# Design review: nanobody variants against a putative glyoxalase family protein

The target is a putative glyoxalase family protein.

Target sequence: MIQGIDHIQLAMPRGEEPRARAFYGGLLGLREVPKPPELAKRGGLWFELADGRALHLGVEEPFLPAKKAHPGFRATELEALGARLHGADCVVTWDSSVPGVRRFHSADPFGNRLEFQEQTAGR

Starting nanobody, numbered sequentially along the chain: QLQLVESGGGLVQAGGSLRLSCTASGSASVMGWFRQGPGKEREFVAVIYLKGGVTYYVDSVKGRFTISRDNAKNTLYLQMNSLKSEDTAVYYCAAIVSLYDPDLDYWGKGTRVTVSS

Structure prediction before any mutation:
């Protein structure tokens, strides 16, 4: 039976690994993990989340970001993360429409929609 | 057009140190270092956000390399310590003027680092 999410894959444009690293590695603080050599030839990047799950960025040509589909990340210190993104001229849109959930939306440099939320129960 | 000029490359023995410099002719959102070893593709080394100073490094250099900058001089640095033979490469300075406009990305000409064993 399904036991959980192992990883999330987002698309990215070919040749944009430097920009993806700046955003996901730099601003979001995710650790890049090496791809297997055969897969590394395709481009793209793998990152590890704090809980050991992975975020994959795969090259897609032609690239178009999805308008609605997006990952929702759990995050600590949500205001500090939002301020870091805002200071880097990234979009930060706070949303209180779901009771008991503190969250904001952003976008990566490619236009992939991202959601960040803080657990309300002491995580 | 943003211009980037690297300096500080050279020959160094394994375990040694070098400091690379990159002078920029204007502002950017992010600056960084990349390298290309013999027969290899260009790889990411480190980036720094000029506003706020957030840094990120590839795992293979973490703890050994430090990216920094001097805003007054518009100069980016890479302090490379505990150098290994696998660090041998041409090192490129890069600038991302805007995260959301890839047409405003710029590269320097590179500076050569050779680490002898």
């Amino acid at each position: 039976m399904i036991q959980g999410i192992d990883h999330i894959q987002l698309a990215m444009p070919r040749g944009e690994e430097p920009r993806a690293r700046a955003f996901y590695g730099g601003l979001l603080g995710l650790r890049e993990v090496p791809k297997p050599p055969e897969l590394a030839k395709r481009g793209g990047l793998w990152f590890e989340l704090a809980d050991g799950r992975a975020l994959h960025l795969g090259v897609e040509e032609p690239f178009l970001p999805a308008k609605k589909a997006h990952p929702g990340f759990r995050a600590t210190e949500l205001e500090a993360l939002g301020a870091r993104l805002h200071g880097a001229d990234c979009v930060v849109t706070w949303d209180s429409s779901v009771p008991g959930v503190r969250r904001f939306h952003s976008a990566d440099p490619f236009g992939n929609r991202l959601e960040f939320q803080e657990q309300t129960a002491g995580r | 057009q943003l211009q980037l000029v690297e300096s500080g490359g050279g020959l160094v023995q394994a375990g040694g140190s070098l400091r690379l410099s990159c002078t920029a002719s204007g502002s950017a959102s992010v600056m960084g270092w990349f390298r290309q070893g013999p027969g290899k593709e260009r790889e990411f080394v480190a980036v720094i956000y000029l506003k706020g100073g957030v840094t990120y490094y590839v795992d293979s250099v973490k703890g050994r390399f430090t990216i920094s900058r001097d805003n007054a001089k518009n100069t980016l640095y890479l302090q490379m310590n505990s150098l290994k033979s696998e660090d041998t490469a041409v090192y490129y300075c890069a600038a991302i003027v805007s995260l959301y406009d890839p047409d405003l990305d710029y590269w320097g000409k590179g500076t050569r680092v050779t680490v002898s064993s």

All structures and binding outcomes described here are computed predictions, not measurements.

## 1. Y49F

Binder Y49, at the start of CDR2, rests against target A22, L27 and A88 and hydrogen-bonds to the backbone of A22 and F23. Y49F is predicted to improve binding greatly over the starting design. Phenylalanine keeps the packing and gives up the hydrogen bonds, which suggests that burying a hydroxyl in this nonpolar patch costs more than those bonds repay. This mutant becomes the parent sequence.

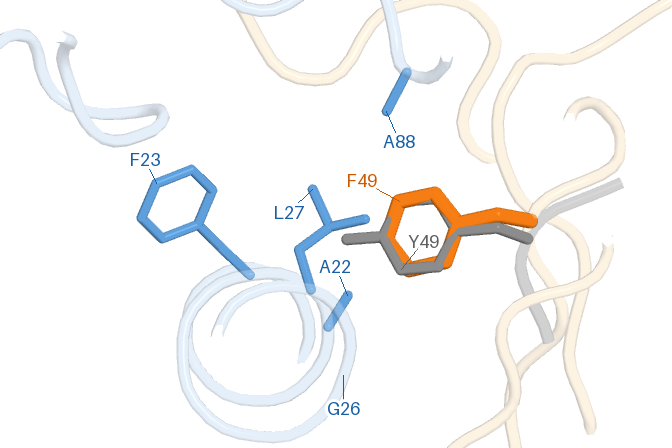
Y49F beside target A22, F23, L27 and A88, with the old side chain gray, the new one orange and target residues blue. Each close-up shows one of several predicted models, with close polar atoms joined by dashes; the description keeps to bonds found in a majority of the models.

## 2. G52V

Binder G52, in CDR2, makes no consistent contact with the target. The G52V form is modelled to grip the target more tightly. Valine meets target G87, where the absence of a side chain probably leaves helix surface available to cover. Elsewhere, binder S29 gains a hydrogen bond to target D89, while binder S98 loses its backbone bond to target R19. G52V is carried forward.

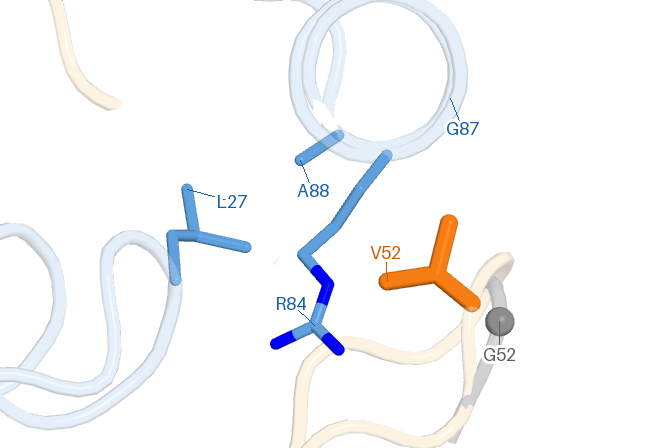
G52V with target L27, R84, G87 and A88.

## 3. P102Q

Binder P102, in CDR3, only grazes target E16 and R19. With P102Q, the nanobody is predicted to bind about as before. Glutamine lies more fully against both residues, but the bond from binder S29 to target D89 disappears, so gains and losses may cancel. The parent sequence keeps P102.

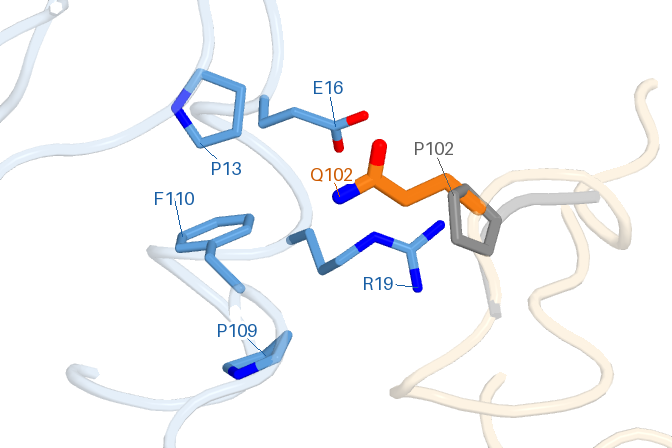
P102Q with target E16, R19 and P109.

## 4. I96F

Binder I96, early in CDR3, touches target R19. The I96F mutant is computed to be a tighter binder than the parent sequence. The ring spans both target P18 and R19, and the backbone bond from binder S98 to R19 returns. A broad, flat side chain probably covers this stretch of helix better. I96F joins the parent sequence.

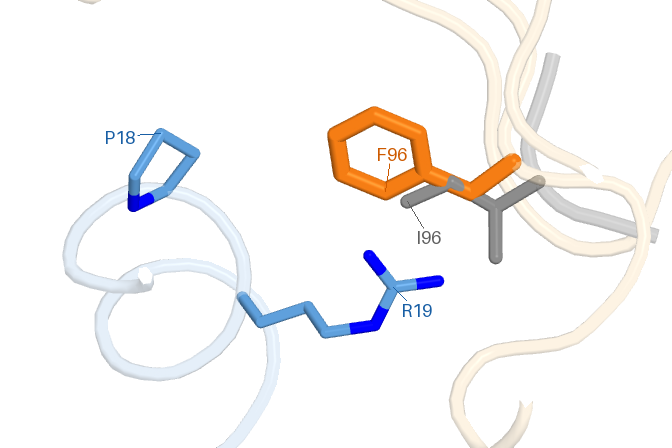
I96F with target P18 and R19.

## 5. D105E

Binder D105, near the end of CDR3, forms a salt bridge with target R19. D105E is expected to weaken the complex. The bridge is lost, and the glutamate sits near target E16. The extra methylene apparently moves the charge from an attractive position to a repulsive one, so D105 stays.

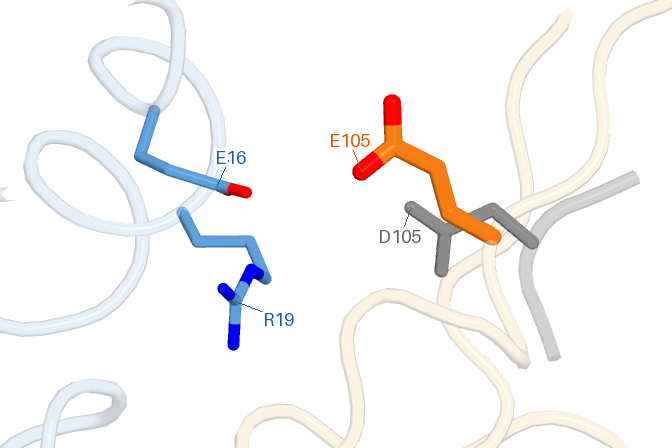
D105E with target E16 and R19.

## 6. V52H

In the parent sequence, binder V52 lies against target G87 and A88. By prediction, V52H probably leaves affinity about the same. Histidine keeps the G87 contact and trades A88 for target R84, touching it and hydrogen-bonding to its backbone. This looks like an even exchange, and V52 is retained.

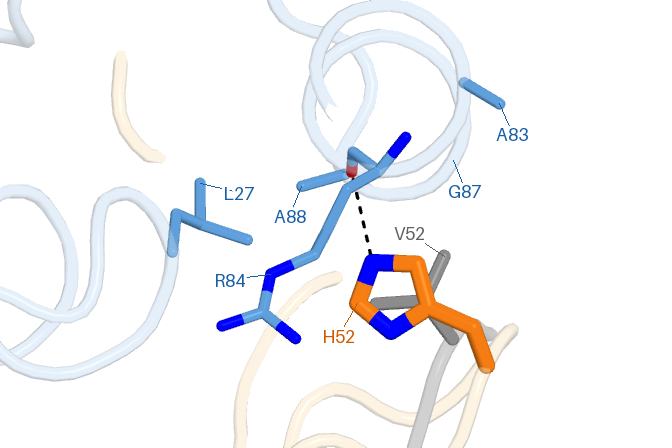
V52H with target R84, G87 and A88.

## 7. Y100I

Binder Y100, in CDR3, nestles among target C90, A107, D108 and P109 and hydrogen-bonds to the backbone of target V91 and A107. The predicted effect of Y100I is to reduce binding. Isoleucine reaches only P109, probably because it is too short to fill the site, and it has no hydroxyl to bond with. The mutation is not kept.

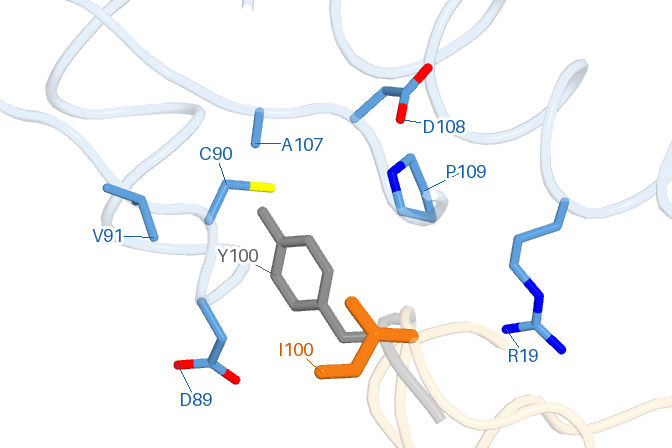
Y100I with target C90, V91, A107, D108 and P109.

## 8. Y100L

Y100L puts leucine in place of the same tyrosine, which bridges the target's C90 loop and A107 strand. This form is modelled to hold the target less tightly than the parent sequence. Leucine also touches only target P109, so moving the branch point does not seem to make up for the missing ring and hydroxyl. Y100 remains.

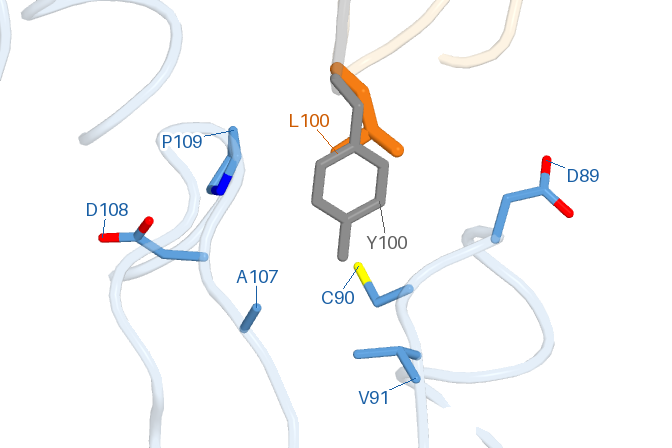
Y100L with target C90, V91, A107 and P109.

## 9. Y100E

Y100E places a carboxylate where the binder's tyrosine bonds to the backbone of target V91 and A107. The nanobody is now predicted to bind far less readily. Glutamate merely brushes target R19 and P109. It cannot donate a hydrogen bond as tyrosine does, and nearby target D89 and D108 may repel it. The parent sequence is unchanged.

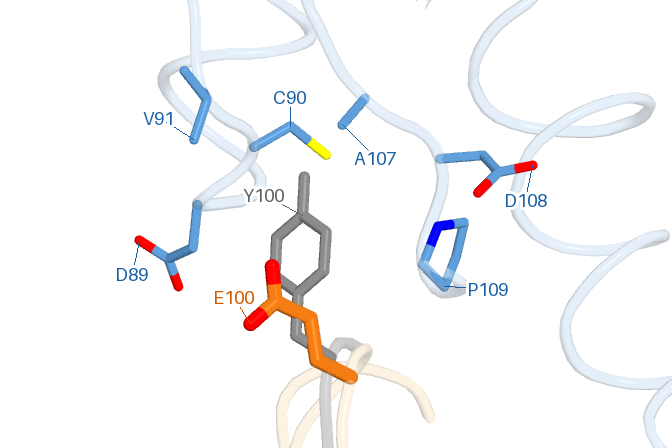
Y100E with target D89, V91, A107 and D108.

## 10. L99Q

Binder L99, in CDR3, leans on target P109 while its backbone hydrogen-bonds to target R19. The L99Q mutant is computed to be a much looser binder than the parent sequence. Glutamine keeps the R19 bond, adds one to the backbone of target A88 and touches target D89 and C90, but leaves P109. The new contacts apparently cannot replace leucine's nonpolar packing, and L99 stays.

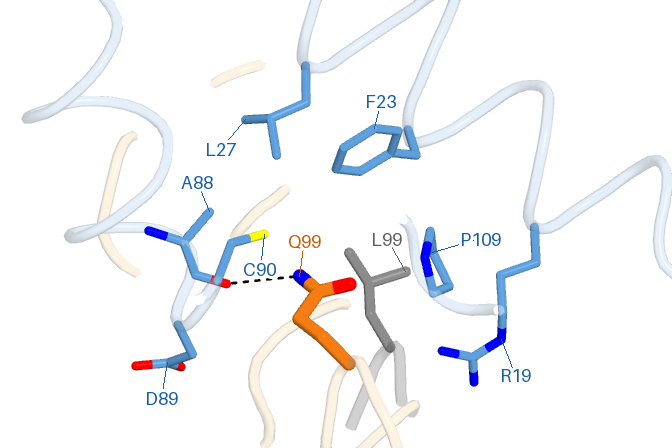
L99Q with target R19, A88, D89, C90 and P109.

## 11. K51V

In the parent sequence, binder K51 of CDR2 forms a salt bridge with target D89. K51V is expected to leave the strength of the complex essentially unchanged. Valine loses the bridge and only skims target G87. The charge pair may contribute little because water competes for both partners. The mutation is not adopted.

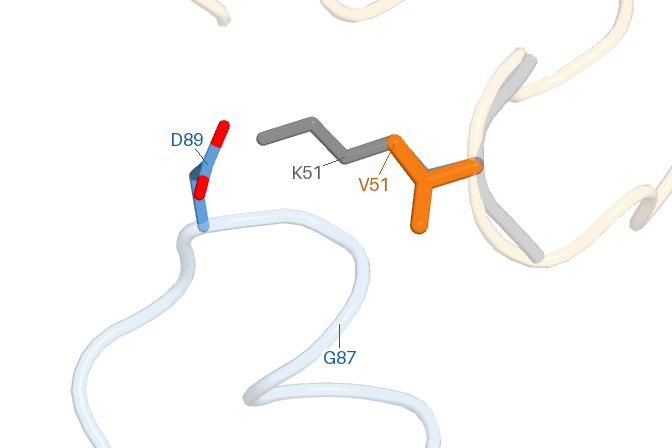
K51V with target G87 and D89.

## 12. Y56A

Binder Y56, on the strand leaving CDR2, covers target R21, G25 and G26 and hydrogen-bonds to target E32. Y56A sharply lowers the predicted affinity. Alanine retains only the G26 contact. The target's glycines probably offer a flat surface that suits a ring and that a methyl group leaves mostly bare. Y56 is kept.

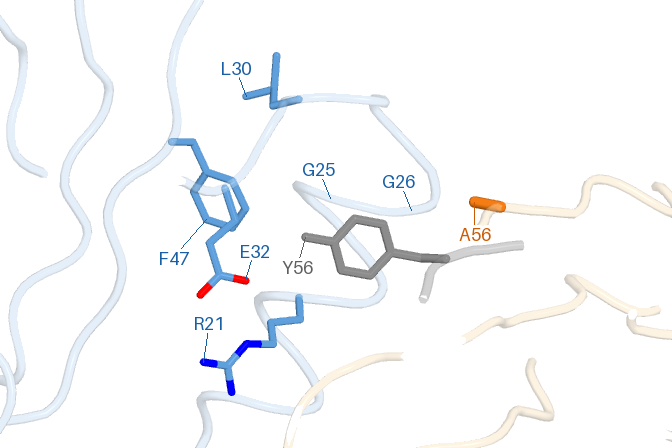
Y56A with target R21, G25, G26 and E32.

## 13. L99A

L99A shortens the binder leucine that sits against target P109. Relative to the parent sequence, it is predicted to reduce binding greatly. The backbone bond to target R19 survives but the P109 contact does not, which suggests that the nonpolar bulk of the side chain matters here. The mutant is set aside.

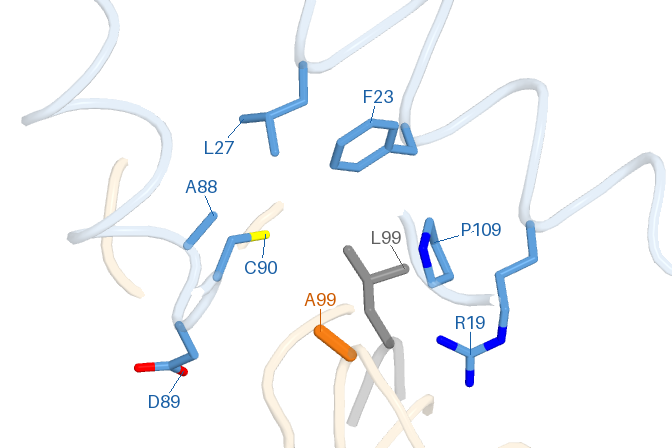
L99A with target R19, F23, L27 and P109.

## 14. Y100V

Y100V substitutes a small branched side chain for the binder ring that contacts target C90, A107, D108 and P109. This form is modelled to grip less tightly. Like isoleucine and leucine, valine keeps only P109 and loses the bonds to the target backbone, again pointing to tyrosine's reach and hydroxyl. The parent sequence retains Y100.

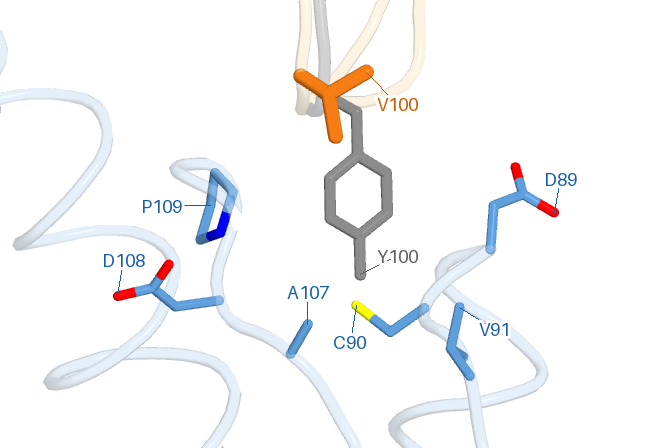
Y100V with target C90, V91, A107 and P109.

## 15. L99D

L99D introduces a negative charge where the binder's leucine meets target P109 and bonds through its backbone to target R19. The nanobody is now expected to bind much less readily. The mutant cannot be placed reliably on the target, so no contacts explain the result. A need for nonpolar bulk would fit this mutation as well as L99Q and L99A. It is not carried forward.

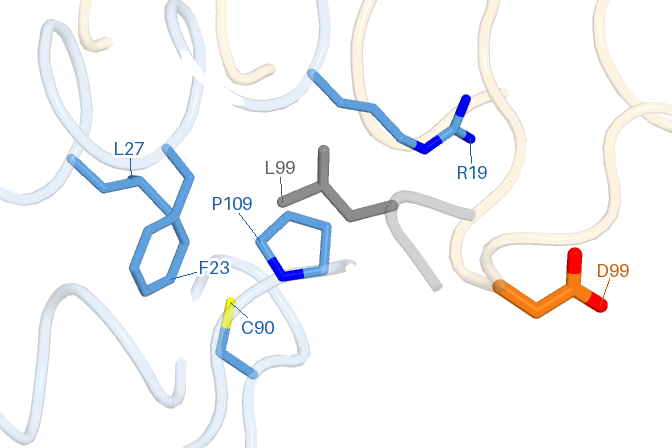
L99D laid onto the pose of the parent sequence, with target R19, F23, L27, C90 and P109.

## 16. F96E

Binder F96 lies across target P18 and R19. The F96E mutant is computed to be a far looser binder than the parent sequence. Glutamate still touches R19 and forms a salt bridge with it, but loses P18, and the backbones of binder S98 and L99 no longer bond to R19. The new charge may draw the arginine away from those partners. F96 stays.

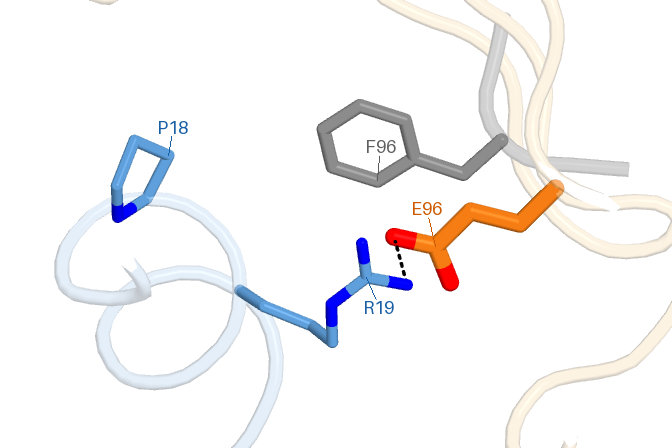
F96E with target P18 and R19.

## The resulting design and what the target favors

The best design is Y49F/G52V/I96F. It is predicted to bind far better than the starting nanobody, and its interface is modelled with confidence.

Final sequence: QLQLVESGGGLVQAGGSLRLSCTASGSASVMGWFRQGPGKEREFVAVIFLKVGVTYYVDSVKGRFTISRDNAKNTLYLQMNSLKSEDTAVYYCAAFVSLYDPDLDYWGKGTRVTVSS

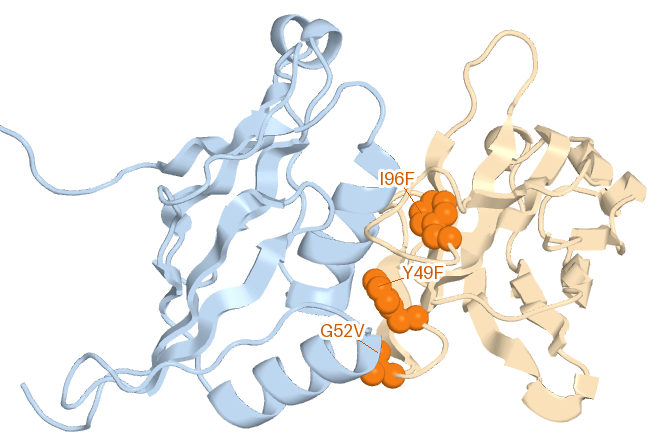
The final complex, with the target pale blue, the binder pale orange and the Y49F/G52V/I96F side chains as orange spheres.

The predictions favor aromatic side chains over the target's helices: binder F49, without a hydroxyl, against target A22, L27 and A88; binder Y56 over target G25 and G26; and binder F96 across target P18 and R19. Binder position 52 benefits from a side chain against target G87, with valine and histidine about equal.

In CDR3, they favor binder L99 against target P109, binder Y100 reaching the backbone of target V91 and A107, and the short acid of binder D105 paired with target R19. Binder positions 51 and 102 tolerate the substitutions tried.

The changes to avoid, as modelled, are acidic residues at binder positions 96, 99 and 100, small or polar ones at 99, aliphatic ones at 100, alanine at 56 and a longer acid at 105. A new hydrogen bond or salt bridge should not be expected to make up for lost packing at positions 96 or 99.